# Acyl Carrier Protein and an Antibody Fv: A Worked Example in Interface Design

Target, acyl carrier protein from Gammaproteobacteria: MNSYEQSYQQTLQQLKEKLIELFELEEAELVADARLYQDLDIDSIDTVDLMVELKKHIGKDLSPKLFKDARTIDDVVKIIVEI

Starting design, an antibody Fv with VH and VL each numbered sequentially from its own first residue: VH: QVQLVQSGAEVKKPGSSVKVSCKASGGKFNVDDISWVRQAPGQGLEWMGGITSSDGTANYAQKFQGRVTITADESTSTAYMELSSLRSEDTAVYYCARLLYRIRKDSGTPIIALTIWGQGTTVTVSS VL: QSALTQPASVSASPGQSITISCTGTSSNNGGYTGVSWYQQHPGKAPKLLIFDVSRRSSGVSHRFSGSKSGNTASLTISGLQAEDEADYYCSSEASSGALVFGTGTKVTVL

Computed backbone of the complex, before any changes:
């Protein structure tokens, strides 16, 4: 597993843990292609709350503006990894 | 990380009752979304009933109506299934499982699945 | 409540692909919306493989795939391996809040 893939998996795991904590979601449904709004009922306000909480555990600037066009879990993880 | 841990095996006489517990551990969990499924030796899976979070009411398979009571205690994160008037045919492994029930925003169709399963509780009913 | 219909058994050699059907009626929603699939090894609890017809649960091998046509859902296992030898069950919503399981399929790896 290369360095990017390791960062992706670590970030994915951190994101999934926070999603479960904040929105009472099931790990089984947190698949990469799951759509934040349509599948998981996570809207833009929820995304802001998620980034605020996730920032406490990830040492990166998770400005909500960076996630404006994110639609899936995969989108969010890729954005975080590339910061 | 979240686990469902069930109470231990039981040996019961016909006509008695059994109450099986199912405790969530290792995470935050809404016990109102628990289904109960049983499996007789060598047989398939059979849904018995469950509790839904929408109104907290229990829903039972017709076969078990009147003999099964499903309850939950949120303060202890524990669900219970009680089966009364036991018969030898009730000999089975009893599972609790977390019900995922989610309505899609774009289509209105449900997503339904049993996502986390307890280890099972063997109940033996013998004369 | 009628069970969803599955073949009793399916067998194939390692490396081959198999398909397990799950057929319901329009009244019990079997096989055409919201179908999930479970794997059960002997003496163990079932494990969720596929939900929402075709979505793999987290951590499930890409060798498992689901599809649907009409009232029939299908689970396909490609590249069959010895550890795939297990019982497989489909499930769907029968009526408001009630679940129904398929009759179960024993997969044997030859």
């Amino acid at each position: 597993m290369n360095s990017y893939e390791q960062s992706y998996q670590q970030t994915l795991q951190q994101l999934k843990e926070k999603l479960i904590e904040l929105f009472e979601l099931e790990e089984a449904e947190l698949v990469a292609d799951a759509r934040l709004y349509q599948d998981l009922d996570i809207d833009s306000i929820d995304t802001v709350d998620l980034m605020v909480e996730l920032k406490k555990h990830i040492g990166k600037d998770l400005s909500p503006k960076l996630f404006k066009d994110a639609r899936t879990i995969d989108d969010v993880v890729k954005i975080i990894v590339e910061i | 990380q979240v686990q469902l841990v069930q109470s231990g095996a039981e040996v019961k006489k016909p006509g008695s009752s059994v109450k099986v517990s199912c405790k969530a551990s290792g995470g935050k969990f809404n016990v109102d979304d628990i289904s109960w499924v049983r499996q007789a030796p060598g047989q398939g899976l059979e849904w018995m009933g469950g509790i839904t979070s929408s109104d907290g009411t229990a829903n039972y398979a017709q076969k078990f109506q009147g003999r099964v009571t499903i309850t939950a205690d949120e303060s202890t994160s524990t669900a219970y299934m009680e089966l009364s008037s036991l018969r030898s045919e009730d000999t089975a492994v009893y599972y609790c499982a977390r019900l995922l029930y989610r309505i899609r925003k774009d289509s209105g169709t449900p997503i339904i699945a049993l996502t986390i399963w307890g280890q099972g509780t063997t109940v033996t009913v013998s004369s | 409540q009628s069970a969803l219909t599955q073949p009793a058994s399916v067998s194939a050699s390692p490396g081959q692909s198999i398909t397990i059907s799950c057929t319901g009626t329009s009244s019990n929603n079997g096989g055409y919306t919201g179908v999930s699939w479970y794997q059960q090894h002997p003496g163990k609890a079932p494990k969720l493989l596929i939900f929402d017809v075709s979505r793999r649960s987290s951590g499930v091998s890409h060798r498992f795939s689901g599809s649907k046509s009409g009232n029939t859902a299908s689970l396909t296992i490609s590249g069959l391996q010895a550890e795939d030898e297990a019982d497989y069950y489909c499930s769907s919503e029968a009526s408001s809040g009630a679940l129904v399981f398929g009759t179960g399929t024993k997969v044997t790896v030859l």

Every structure described here, and every gain, loss or lack of change, is a computational estimate and not a laboratory measurement.

1. The first variant carried the swap R55G in CDR-L2 of VL. Its predicted binding was weaker than that of the starting design, which stayed the current lead. In the starting model, VL Arg55 formed a salt bridge with target Asp39, although it also sat near the like-charged target Arg35. Glycine has no side chain with which to replace that salt bridge, which probably explains the loss. The new residue was not placed reliably, so its own contacts cannot be read.

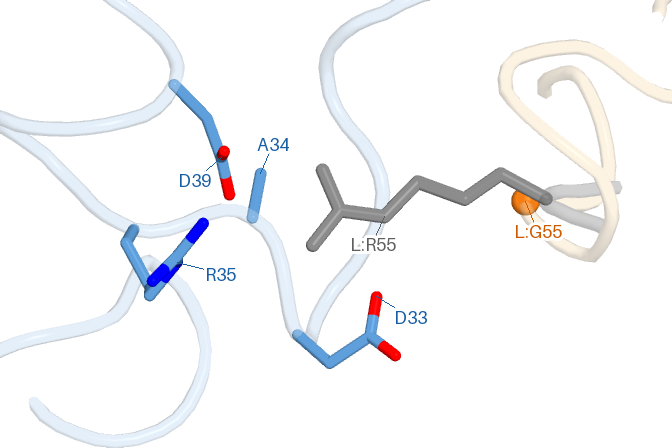
VL R55G near target Asp33, Ala34, Arg35 and Asp39, with the old side chain in gray, the new residue in orange and the target in blue. Each close-up shows one of several predicted models, with close polar atoms joined by dashes; some don't hold up in repeat predictions, and the text doesn't count them.

2. Next came R102G in CDR-H3 of VH. The modelled interaction got weaker, and the swap was dropped. VH Arg102 had packed against target Glu29 and paired with it in a salt bridge. Glycine offers neither the charge nor the bulk, a likely reason for the result, though its position in the model was too uncertain to describe.

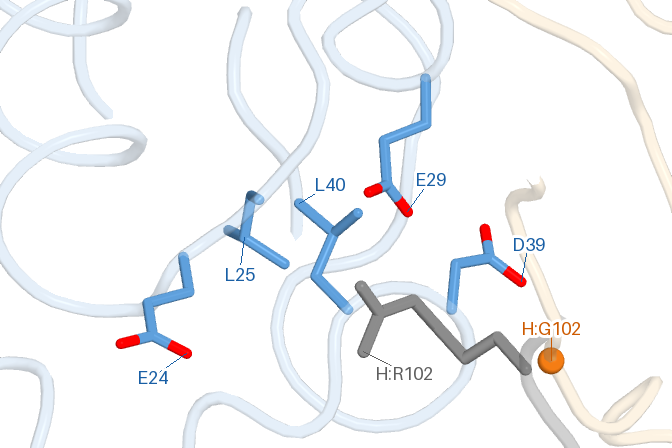
VH R102G, laid onto the earlier design's pose, near target Glu24, Leu25, Glu29, Asp39 and Leu40.

3. This variant joined two swaps, VH V31I in CDR-H1 and VL E93R in CDR-L3. Predicted binding was much stronger, and both swaps were carried forward in a new current lead. Neither position had a steady contact with the target before or after. The changes appeared elsewhere: VH Arg102 gained a salt bridge with target Asp41 and a side-chain hydrogen bond to the backbone of Asp39, while VH Lys105 exchanged its contacts with Tyr37 and Gln38 for a backbone hydrogen bond to Asp41. Replacing a negative charge with a positive one may suit this acidic target, but the two swaps were not separated.

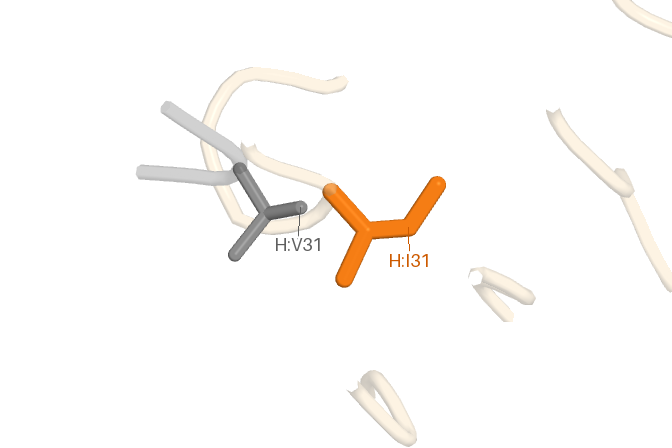
VH V31I, with no target residue close enough to be drawn.

4. The swap S53P, in CDR-H2 of VH, was tried on the new lead. The modelled interaction became much weaker, so serine stayed. Residue 53 had no steady target contact in either form. The one recorded loss was at a distance, where VH Leu100 no longer packed against target Glu29. Proline restricts the backbone and may have disturbed the loop, but the contacts do not fully account for so large a drop.

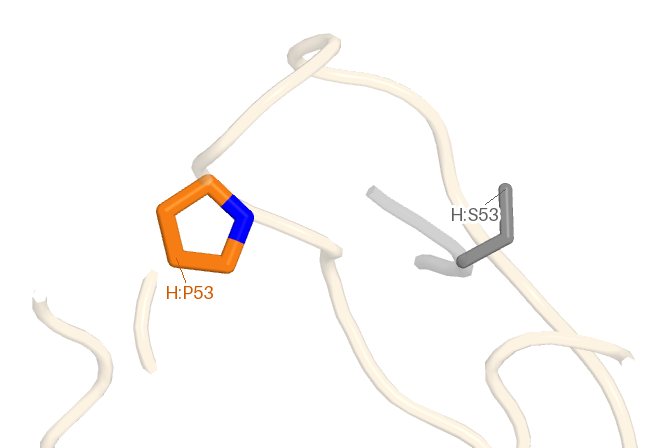
VH S53P, with the old binder laid onto the new pose and no target residue close enough to be drawn.

5. Two VH swaps were made together, D32K in CDR-H1 and D106S in CDR-H3. The pair gave stronger predicted binding and became part of the current lead. Residue 32 touched nothing on the target as aspartate or as lysine. Residue 106 rested against target Tyr37 both before and after. With the contacts so little altered, the likeliest reason is charge: both swaps removed a negative charge from a binder facing many acidic residues. Their separate shares are unknown.

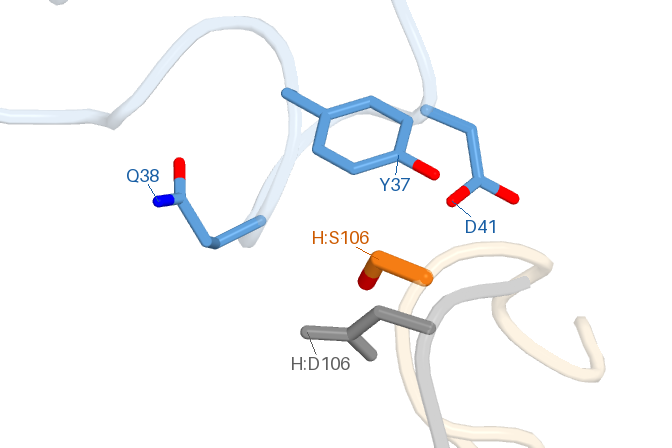
VH D106S near target Tyr37, Gln38 and Asp41.

6. The variant R102I/R104K changed two arginines in CDR-H3 of VH. Predicted binding was much weaker, and the current lead was kept. Arg102 had formed salt bridges with target Glu29 and Asp41 and a hydrogen bond to the backbone of Asp39, whereas Arg104 had only slight contact with Gln38 and Asp41. Isoleucine cannot form salt bridges, which may explain much of the loss, since lysine at 104 at least kept the positive charge. Neither new side chain was placed with confidence.

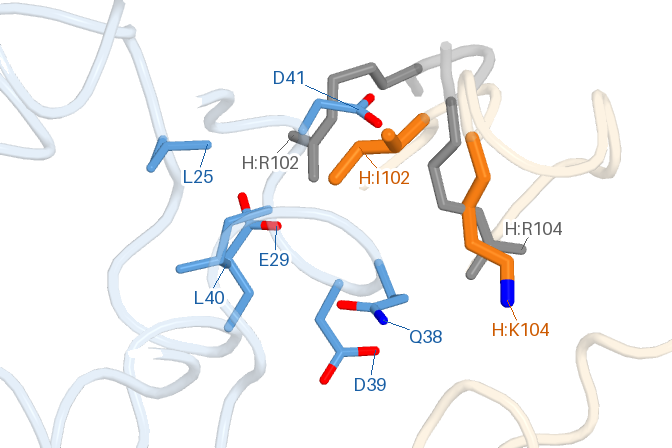
VH R102I/R104K near target Leu25, Glu29, Gln38, Asp39, Leu40 and Asp41.

7. Here VH T115L, in CDR-H3, was paired with VL S57D, in CDR-L2. The modelled interaction was much weaker, and neither swap was kept. VH Thr115 had hydrogen-bonded to target Glu26 and packed against Glu26 and Ala28; leucine kept only the packing on Glu26. VL residue 57 stayed at the edge of the contact, near Ala28. Nearby, VL Ser58 lost its backbone hydrogen bond with Ala28, and VL Arg55 gained a salt bridge with Asp33 but no longer packed on Asp39. Leucine's extra bulk and aspartate's negative charge are both plausible causes, and the pair cannot tell them apart.

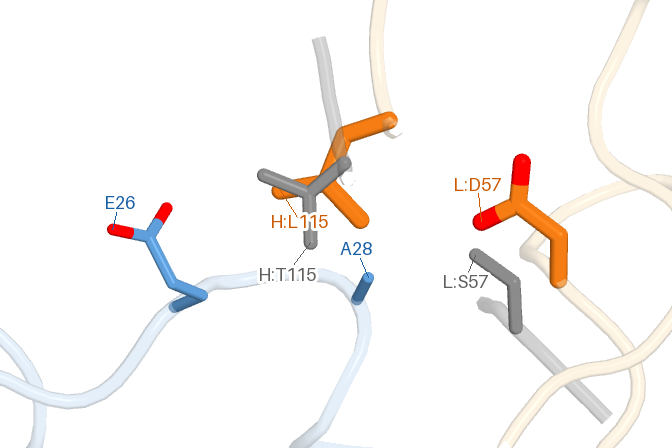
VH T115L, from the variant that also carried VL S57D, near target Glu26 and Ala28.

8. In the VL framework, F51Y was tested alone. Predicted binding was essentially unchanged, so phenylalanine was retained. Both residues packed against target Glu29. The two aromatic rings are nearly the same size, and the added hydroxyl made no recorded hydrogen bond, which fits the neutral result.

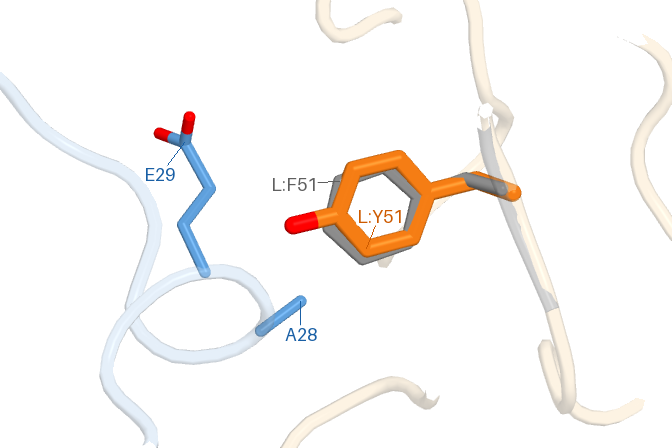
VL F51Y near target Ala28 and Glu29.

9. The variant R104N/K105Y altered neighboring residues in CDR-H3 of VH. It was predicted to bind much more weakly, and the lead stood. Yet the contacts looked no poorer: Asn104 gained a hydrogen bond to the backbone of target Gln38, and Tyr105 kept both the backbone hydrogen bond to Asp41 and the packing against it. What disappeared was two positive charges beside an acidic patch, a probable reason that a list of contacts would miss.

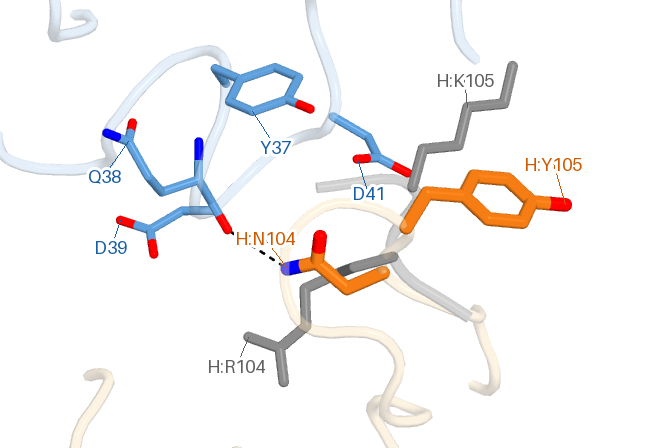
VH R104N/K105Y near target Tyr37, Gln38, Asp39 and Asp41.

10. L100Y, also in CDR-H3 of VH, put an aromatic residue in place of an aliphatic one. The modelled interaction got much weaker, and leucine stayed. Leu100 had packed against target Glu26 and Glu29; Tyr100 did the same and added a hydrogen bond to Glu29. Across the interface, however, VL Arg55 lost its salt bridge with Asp39 and packed on Glu29 instead. The larger tyrosine may have shifted its neighbors, costing more than its new bond returned.

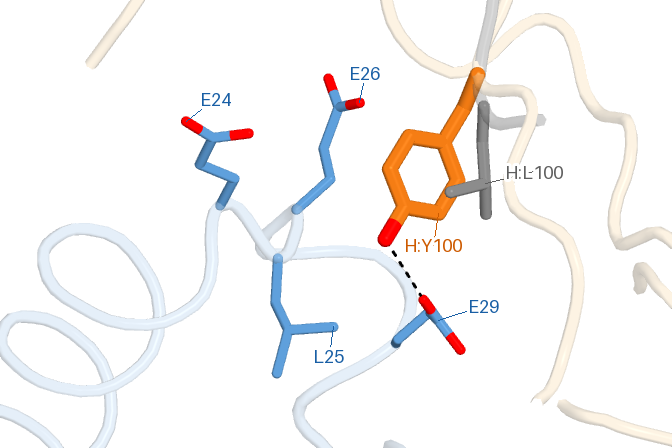
VH L100Y near target Glu24, Leu25, Glu26 and Glu29.

11. The next pair was VH S106L in CDR-H3 and VL S58G in CDR-L2. Predicted binding was weaker, and both serines were kept. Leu106 still packed against target Tyr37 and reached Gln38 as well. Gly58 retained the backbone hydrogen bond with Ala28 but lost the packing of the serine side chain on that residue. That small loss may have contributed, though the effect cannot be assigned to either swap.

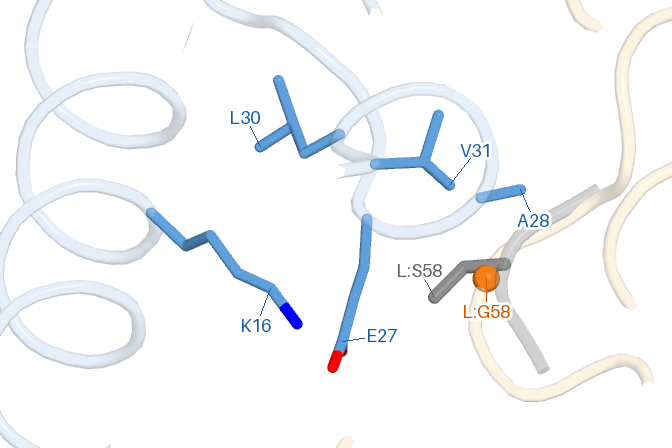
VL S58G, from the variant that also carried VH S106L, near target Lys16, Glu27, Ala28, Leu30 and Val31.

12. Lysine entered at two sites in VH R102K and VL S58K. The result was much weaker predicted binding, and the current lead was unchanged. Arg102 had held target Glu29, Asp41 and the backbone of Asp39, while Ser58 had packed and hydrogen-bonded at Ala28. Neither lysine was placed reliably. At 58, a long charged side chain may fit poorly beside small, nonpolar Ala28, but the loss could equally lie at 102.

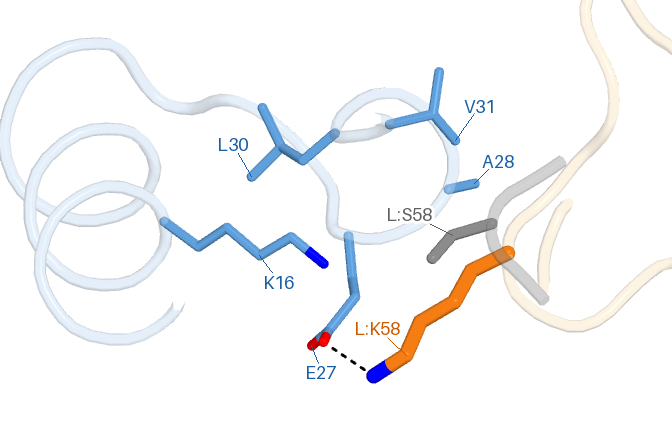
VL S58K, from the variant that also carried VH R102K, near target Lys16, Glu27, Ala28, Leu30 and Val31.

13. VH S106G, in CDR-H3, was combined with VL S57L, in CDR-L2. The modelled interaction was again much weaker, and neither swap went forward. Gly106 made only slight contact where Ser106 had packed on target Tyr37. Leu57 packed on Ala28, but the adjoining VL Ser58 lost both its packing and its backbone hydrogen bond there. VH Arg104 gained a salt bridge with Asp39, which did not make up the difference. Crowding by the larger Leu57 is one possible cause.

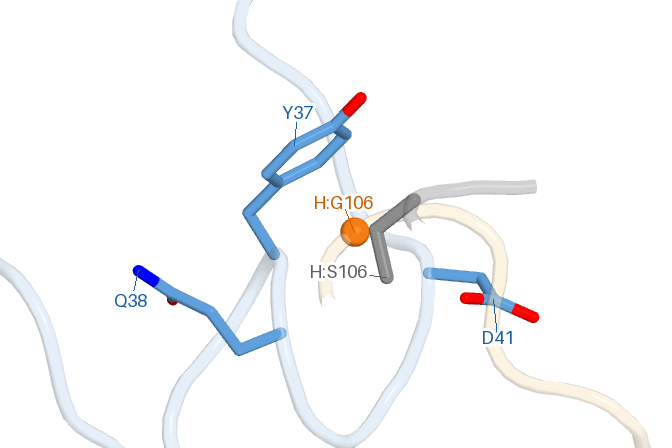
VH S106G, from the variant that also carried VL S57L, near target Tyr37, Gln38 and Asp41.

14. R55L returned to CDR-L2 of VL with a single swap. Predicted binding fell sharply, and arginine was kept. In the current lead, Arg55 packed against target Asp39, formed a salt bridge with it and hydrogen-bonded to the backbone of Glu29. Leu55 had only marginal contact with Asp39. An uncharged side chain cannot pair with an acid, which is the simplest explanation.

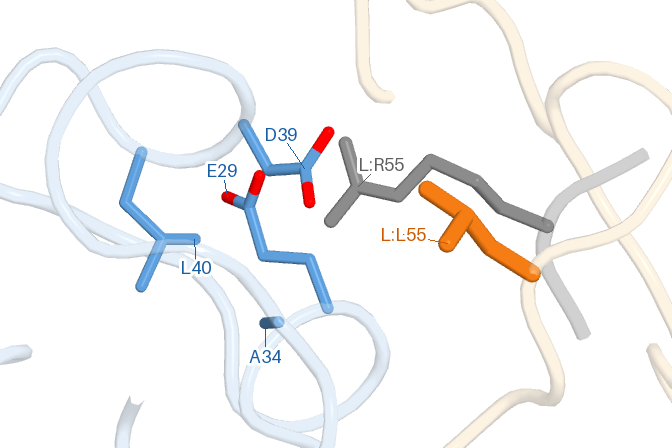
VL R55L near target Glu29, Ala34, Asp39 and Leu40.

15. S57K, again in CDR-L2 of VL, was tested alone. The variant's predicted binding was much weaker, so serine remained. Ser57 had only grazed target Ala28 and Val31, whereas Lys57 packed on Ala28. Meanwhile VH Leu100 lost its packing on Glu26. Since a positive charge did not help here, the added size is the likelier problem.

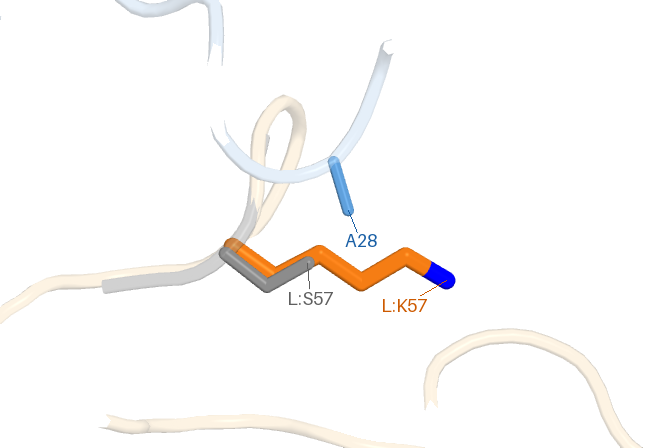
VL S57K near target Ala28.

16. This variant joined VH I111M, in CDR-H3, to VL S58L, in CDR-L2. The modelled interaction was weaker, and the lead was retained. Residue 111 stayed peripheral in both forms. Leu58 kept the backbone hydrogen bond with target Ala28 and packed more widely, on Glu27, Ala28 and Val31. More contact did not bring a better prediction, and the contacts do not explain why.

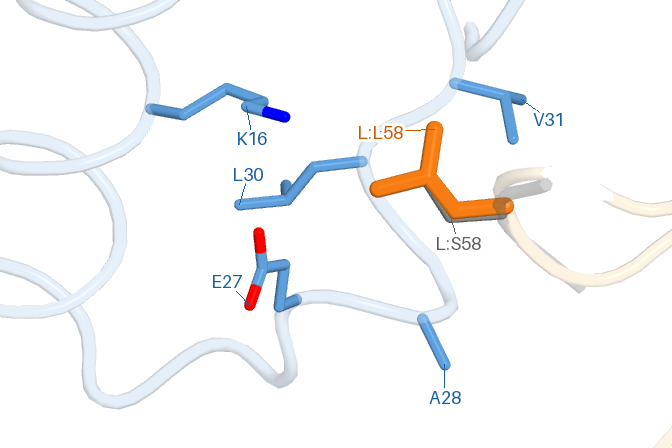
VL S58L, from the variant that also carried VH I111M, near target Lys16, Glu27, Ala28, Leu30 and Val31.

17. The last variant made one swap, T115V in CDR-H3 of VH. Predicted binding was stronger, and valine was carried forward. Thr115 had hydrogen-bonded to target Glu26 while packing against Glu26 and Ala28. Val115 gave up the hydrogen bond and kept all the packing. Valine is close to threonine in size but nonpolar, which may suit the contact with Ala28 better.

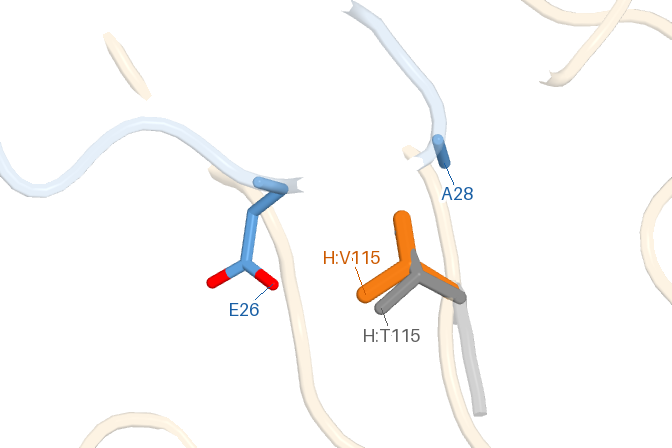
VH T115V near target Glu26 and Ala28.

The best design overall was this last variant, with V31I, D32K, D106S and T115V in VH and E93R in VL; its predicted binding was much stronger than that of the starting design.

Final design, VH and VL: VH: QVQLVQSGAEVKKPGSSVKVSCKASGGKFNIKDISWVRQAPGQGLEWMGGITSSDGTANYAQKFQGRVTITADESTSTAYMELSSLRSEDTAVYYCARLLYRIRKSSGTPIIALVIWGQGTTVTVSS VL: QSALTQPASVSASPGQSITISCTGTSSNNGGYTGVSWYQQHPGKAPKLLIFDVSRRSSGVSHRFSGSKSGNTASLTISGLQAEDEADYYCSSRASSGALVFGTGTKVTVL

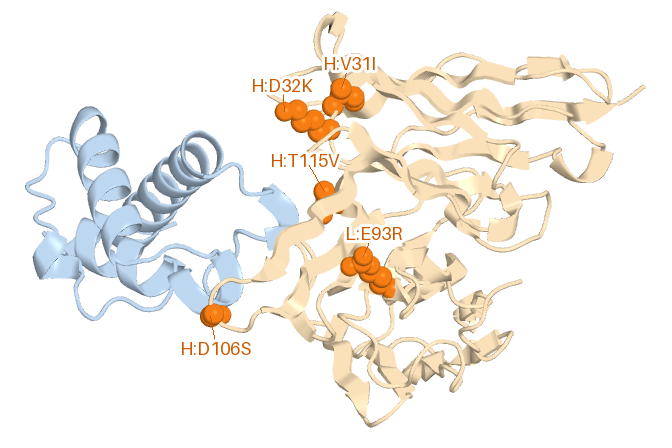
The whole final complex, with the target in pale blue, the binder in pale orange and the side chains that differ from the start as orange spheres.

Taken together, the predictions favor a binder that meets this acidic target with well-placed positive charge. VL Arg55 has the clearest support: both glycine and leucine, each tested alone, weakened the prediction, and arginine reaches target Asp39 and Glu29. VH Arg102, which bridges Glu29 and Asp41, is also best left as arginine; glycine alone was worse, while isoleucine and lysine failed only in pairs. VH Arg104 and Lys105 appear to matter for their charge, though they too were changed only in company.

Around target Glu26 and Ala28, the predictions favor compact side chains. Valine at VH 115 improved on threonine, and leucine at VH 100 was preferred to tyrosine. VL Ser57 should stay small: lysine alone was much worse, and aspartate and leucine fared badly in pairs. Serine at VL 58 outlasted glycine, lysine and leucine, but always in paired tests. At VL 51, phenylalanine and tyrosine were interchangeable.

Serine at VH 106 is favored more tentatively, because every test there included a second swap. The predictions advise against proline at VH 53, loss of positive charge near the target's acids, and bulk beside Ala28. They also warn against counting contacts: several variants gained bonds or packing and were still predicted to bind less well.